Our target was the bacterial thiosulfate sulfurtransferase GlpE: MEFLLPSAAHQFLQANANALFVDCRSEMEYLFVGHPAGAIHVAWNDGPDWEINPHFVPSVRKLAGAGGERPVLLICRSGNRSAAAGEALEAAGFRNVYGVLHGFEGDLDAVHHRNAVNGWRFDGLPWEQC

Our starting binder was this nanobody, numbered sequentially along its chain: QLQLVESGGGLVQAGGSLRLSCTASGSTYHAGWFRQGPGKEREFVASIDGSGGSTYYADSVKGRFTISRDNAKNTLYLQMNSLKSEDTAVYYCAAEEKTDSDIAVFHWGKGTRVTVSS

Folding the sequences together gives this model.
Amino acid sequence: MEFLLPSAAHQFLQANANALFVDCRSEMEYLFVGHPAGAIHVAWNDGPDWEINPHFVPSVRKLAGAGGERPVLLICRSGNRSAAAGEALEAAGFRNVYGVLHGFEGDLDAVHHRNAVNGWRFDGLPWEQC
Amino acid sequence: QLQLVESGGGLVQAGGSLRLSCTASGSTYHAGWFRQGPGKEREFVASIDGSGGSTYYADSVKGRFTISRDNAKNTLYLQMNSLKSEDTAVYYCAAEEKTDSDIAVFHWGKGTRVTVSS
């Protein structure tokens, strides 16, 4: 799978109206922290146990439809969950899987704060809460 | 385990003001308020980032409610002005526990009741 910088990912979504944009973070991250405008929530894992969601691949397939050719763009907090989620989608036959490099909140800075170095939200790209 | 305790709820007449507080037992990142009115689902009210620099509000409360935090006291505030009967709800504090991991762990308070009478 390929990782795109947030600006390139946003341009990709604008150029590919059929692309499925999936936020694979926890429900609280999606609703409370916020999420990219146009992203649909399908958690890769969630608390309290942080076990992999057994419905992740079936849910993405239901949204994307059959065939495996529809582009799927994944975003998580900083990119790690998107890599694992993308591997699961590719193993299930998805052929056009992308991730957002640095994710929604980006890397920790030197004082352990997010959204201060990189990421979708740091770059000022469209996002919303609820 | 991180604990959150809300306070400041009560009975107030329409047009009045209340200030809610939420004290955390430890450091938090993202924090905010949700509410649940009678017979309704829990809804977002306001949120604030870890530093306090970025705040966000539901459309129904913009211009009337102000969220803030004092990180030295591990306390989150919600100033509620120009209260309406529609604001009647149990108000819940929620906050992300500050950890070294990339996993975002959120906790909820038990809630504080706000009743706005006409």

Every structure and binding effect described here was predicted, and nothing was measured.

We began with H30Y, in the binder's first binding loop, CDR1. The starting design had no reliable placement on GlpE, so the partners of His30 were unknown. With H30Y made, binding was predicted to be comparable. The larger aromatic ring left the placement just as uncertain, and the start remained the parent sequence, the best design so far.

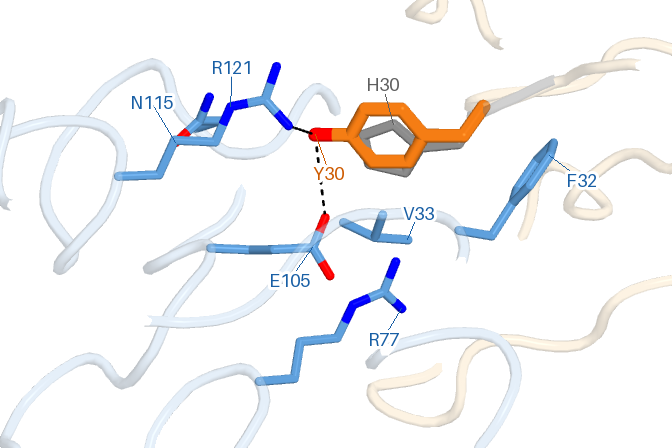
H30Y is shown with the old side chain in gray, the new one in orange and target residues, including Val33 and Glu105, in blue. Throughout, dashed lines are the polar contacts of just the one model drawn; the text counts only contacts that most of the models share.

I103E put an acid in CDR3, replacing an isoleucine whose contacts were likewise unknown. Against the parent sequence, predicted binding was equivalent. This variant had no dependable docking either, and we left it behind.

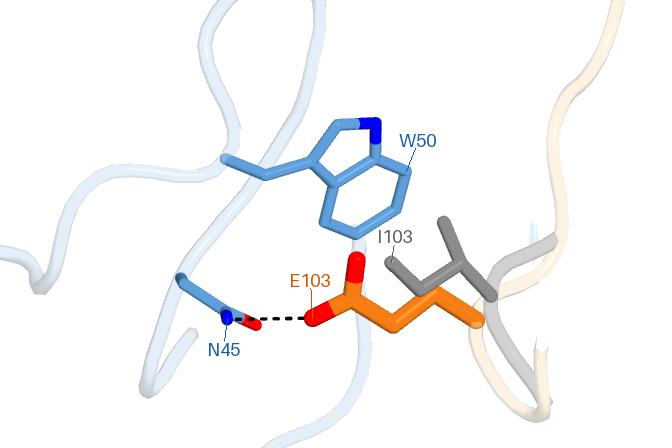
I103E is shown with target Asn45 and Trp50.

Nearby, V105I lengthened the binder's Val105, also without assignable partners. Introducing it left the computed affinity essentially unchanged. The complex stayed unresolved, and the valine was kept.

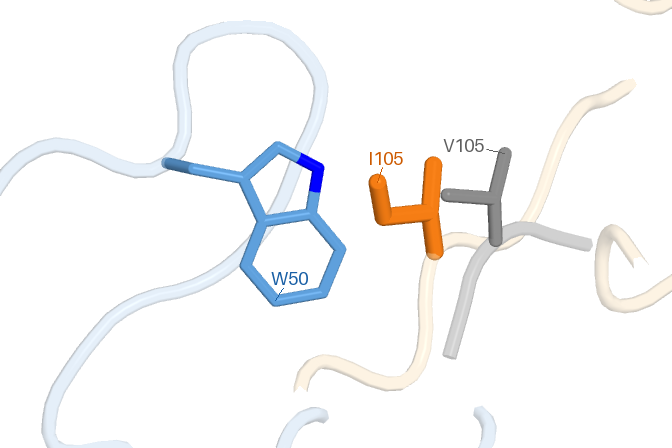
V105I is shown with target Trp50.

Between those positions, A104D replaced a small alanine, again with unknown neighbors. Judged against the parent sequence, this variant's modelled hold was looser, and it was dropped. With neither structure trustworthy, contacts could not tell us why.

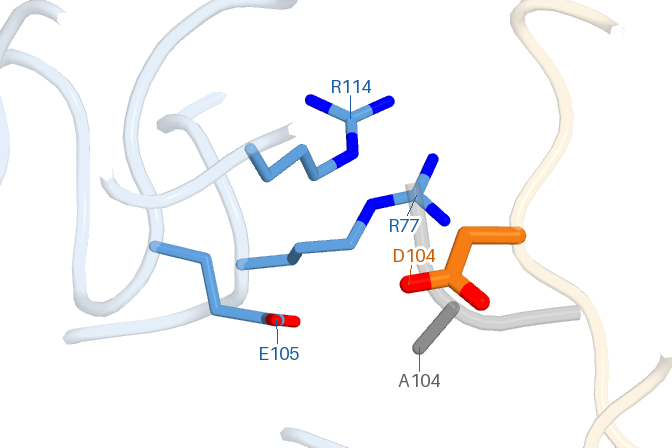
A104D is shown with target Arg77, Glu105 and Arg114, the old binder laid onto the new pose.

In CDR2, S54F exchanged a serine with no established contacts for a bulky ring. When it was evaluated, the predicted effect was neutral. The added hydrophobic surface produced no clear binding mode, so the serine stayed.

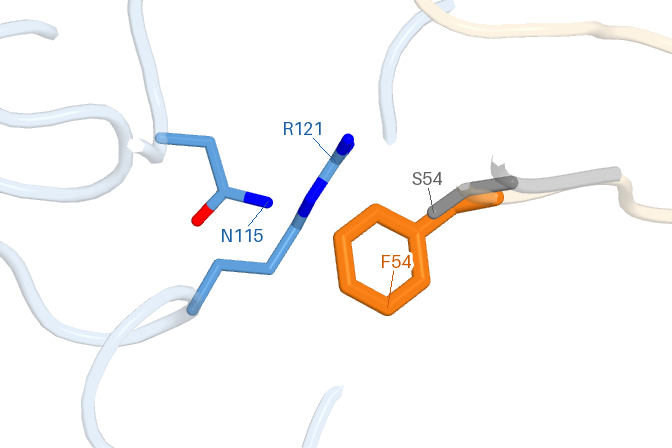
S54F is shown with target Asn115 and Arg121.

Y56T removed a ring at the edge of that loop, where we could not yet say what Tyr56 touched. The computed binding outlook was neutral. The placement remained doubtful, and the starting design was still the parent sequence.

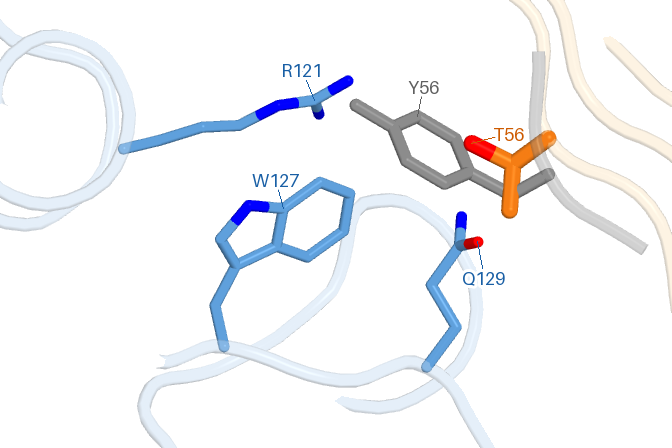
Y56T is shown with target Arg121, Trp127 and Gln129.

G52D put an acid in CDR2, in place of a glycine with no known partners. With this mutation, binding was predicted to be far better, and the variant became the parent sequence. The nanobody now had a credible placement, yet Asp52 itself made no consistent contact with GlpE. Aspartate may have restricted a flexible loop, or its charge may have suited a region containing target Arg121, but direct contacts did not explain the gain.

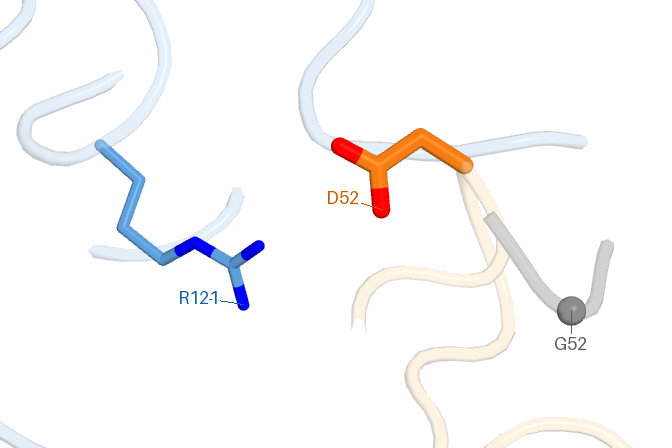
G52D is shown with target Arg121, the old binder laid onto the new pose.

Next door, S51L replaced a serine that grazed target His113, Arg114 and Asn115. Against the parent sequence, predicted binding was weaker. Leu51 rested against target His113, Asn115 and Ala116, and binder Asp102 gained contact with target Asn80. A bulky, greasy side chain perhaps suited this largely polar loop poorly despite the closer packing, and we kept the serine.

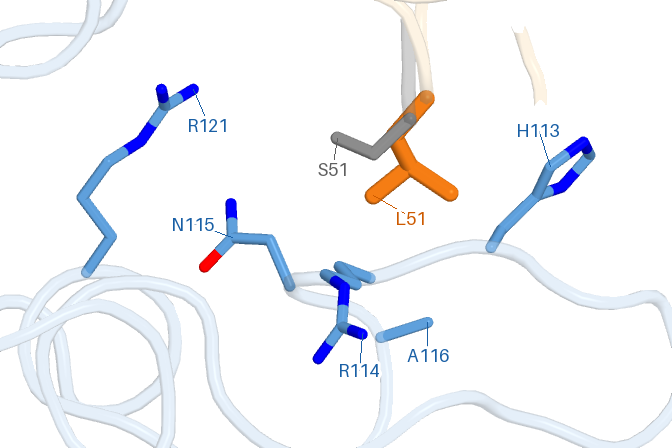
S51L is shown with target His113, Arg114, Asn115, Ala116 and Arg121.

D49E lengthened the binder's Asp49, a CDR2 residue that formed a salt bridge with target Arg121. Introducing it left the expected affinity about the same. Glu49 kept the bridge and added a hydrogen bond to target Asn115, suggesting that charge mattered more here than reach. The mutation was not carried forward.

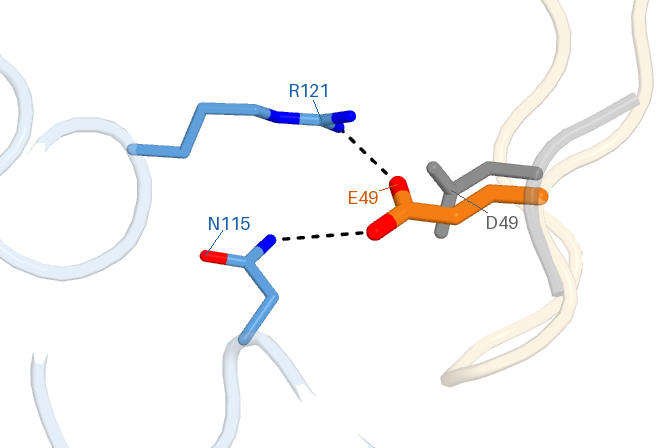
D49E is shown with target Asn115 and Arg121.

A104E returned to the binder's Ala104, which we could now see lying against Glu29 on a target helix. Judged against the parent sequence, the predicted hold was far looser. The variant lost its reliable placement altogether and was discarded. Crowding and repulsion by target Glu29 were plausible causes, consistent with the earlier setback from aspartate at this position.

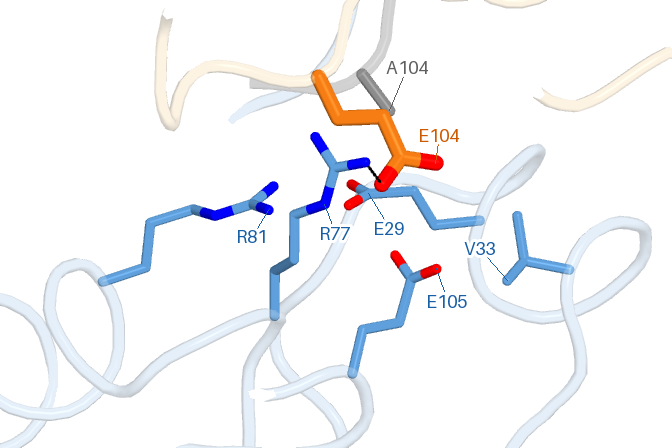
A104E is shown with target Glu29, Val33, Arg77, Arg81 and Glu105.

G32P, just past CDR1, replaced a binder glycine that only brushed target Phe32. On evaluation, its predicted effect was unfavorable. Pro32 pressed against that ring, but binder Ser47 and Phe106 lost their contacts with it. Elsewhere, binder Asp52 gained a salt bridge to target Arg121, and binder Lys98 a hydrogen bond to target His113. Proline, rigid and unable to donate a backbone hydrogen bond, may have distorted the strand enough to outweigh those gains. The glycine stayed.

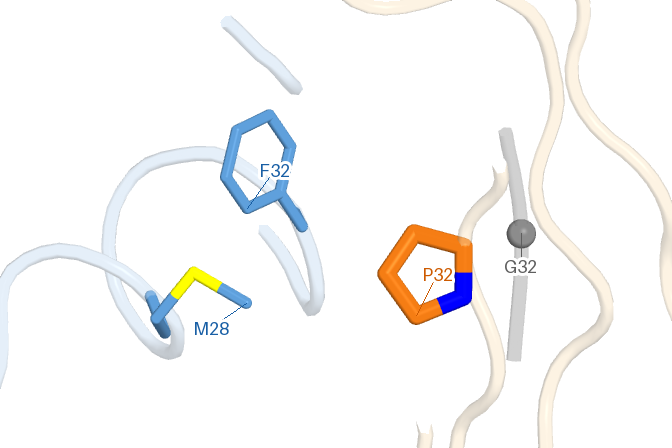
G32P is shown with target Met28 and Phe32.

D102N removed a charge from CDR3. Binder Asp102 had formed a salt bridge with target Arg114, a hydrogen bond to target Ser78 and a backbone hydrogen bond to target Arg81. The computed binding outlook was strongly negative. Asn102 hydrogen-bonded to Ser78 and Arg114, but the bridge and the Arg81 bond were gone. Binder Asp100 also let go of target Leu108 and His112, and binder Phe34 of target Met28, although binder Ala94 gained contact with target Phe32. Since asparagine has nearly the shape of aspartate, the charge probably anchored this loop. We retained Asp102.

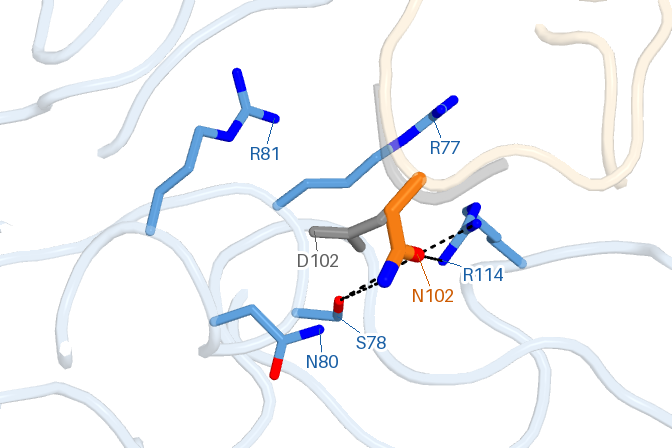
D102N is shown with target Arg77, Ser78, Asn80, Arg81 and Arg114.

At the base of CDR3, A94Y replaced an alanine that lightly touched target Met28 and Phe32. With this mutation, binding was predicted to be better, making G52D/A94Y the parent sequence. Tyr94 packed against both residues, and binder Arg42 gained a salt bridge with target Glu27. Binder Phe34, Ser47 and Tyr56 lost their packing against target Met28, Phe32 and Gln129, respectively. The ring likely filled space over the helix's hydrophobic face well enough to repay those losses.

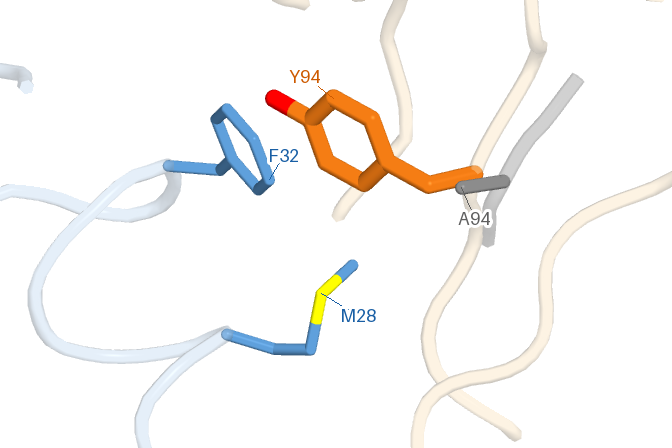
A94Y is shown with target Met28 and Phe32.

F106P changed a CDR3 phenylalanine that lay against Met28 and Val33 of the same target helix. Against the parent sequence, predicted binding was far weaker. Pro106 touched target Trp50 instead. Losing the ring probably uncovered the hydrophobic patch, and proline may also have bent the loop; this variant could not separate the two effects. Phe106 stayed.

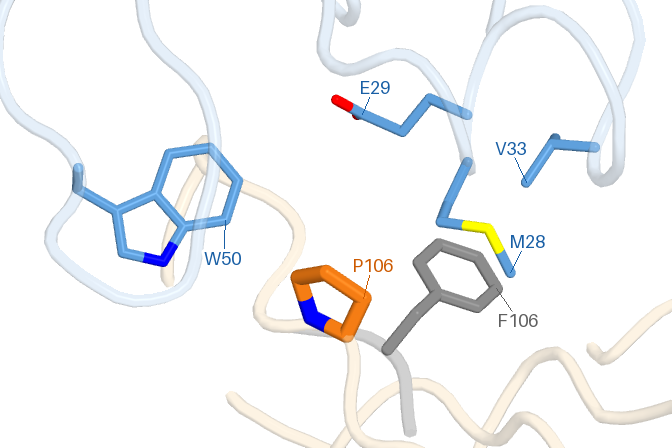
F106P is shown with target Met28, Glu29, Val33 and Trp50.

Back in CDR1, A31T replaced an alanine with no lasting target contact. Introducing it increased the predicted affinity, and the mutation was kept. Thr31 made no lasting contact either, so the interface offered no direct explanation, though threonine might have steadied the neighboring binder residues.

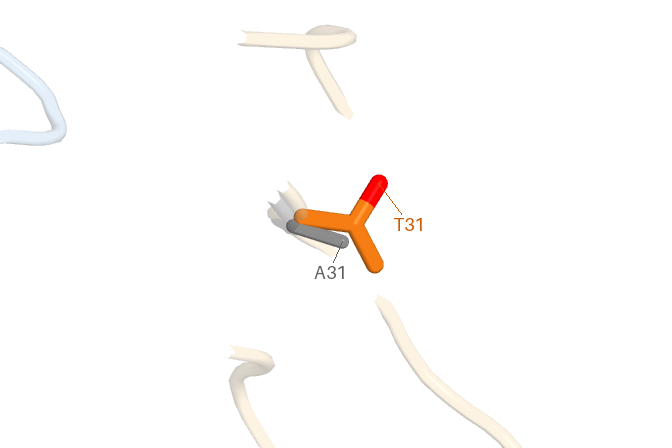
A31T is shown with no target residue near enough to draw.

The best design overall was therefore A31T/G52D/A94Y, with a confidently modelled interface and far better predicted binding than the start: QLQLVESGGGLVQAGGSLRLSCTASGSTYHTGWFRQGPGKEREFVASIDGSDGSTYYADSVKGRFTISRDNAKNTLYLQMNSLKSEDTAVYYCYAEEKTDSDIAVFHWGKGTRVTVSS

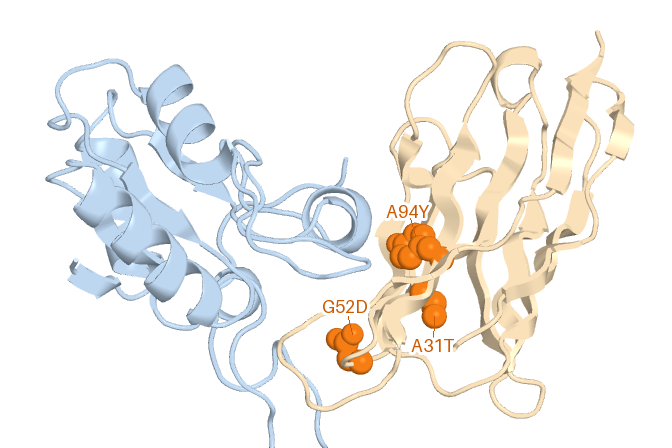
The whole final complex is shown with the target in pale blue, the binder in pale orange and the side chains that differ from the start as orange spheres.

So what did GlpE want from a binder? The predictions favored aromatic cover for the target helix bearing Met28, Phe32 and Val33. Binder Tyr94 and Phe106 had the most direct support, joined in the final model by Phe34, Phe44 and Trp108.

They also favored acids facing the target's arginines: above all binder Asp102 against Arg114, and either aspartate or glutamate at binder position 49 against Arg121. Binder Glu96 paired with target Arg77, and binder Arg42 with target Glu27, though neither was varied. Binder Asp52 and Thr31 were favored without steady contacts of their own.

The predictions argued against an acid at binder position 104, where alanine fitted beside target Glu29, and against neutralizing Asp102, putting leucine at 51, or putting proline at 32 or 106. Added contacts alone did not improve predicted binding; the side chain apparently had to suit both the target surface and the binder's own backbone.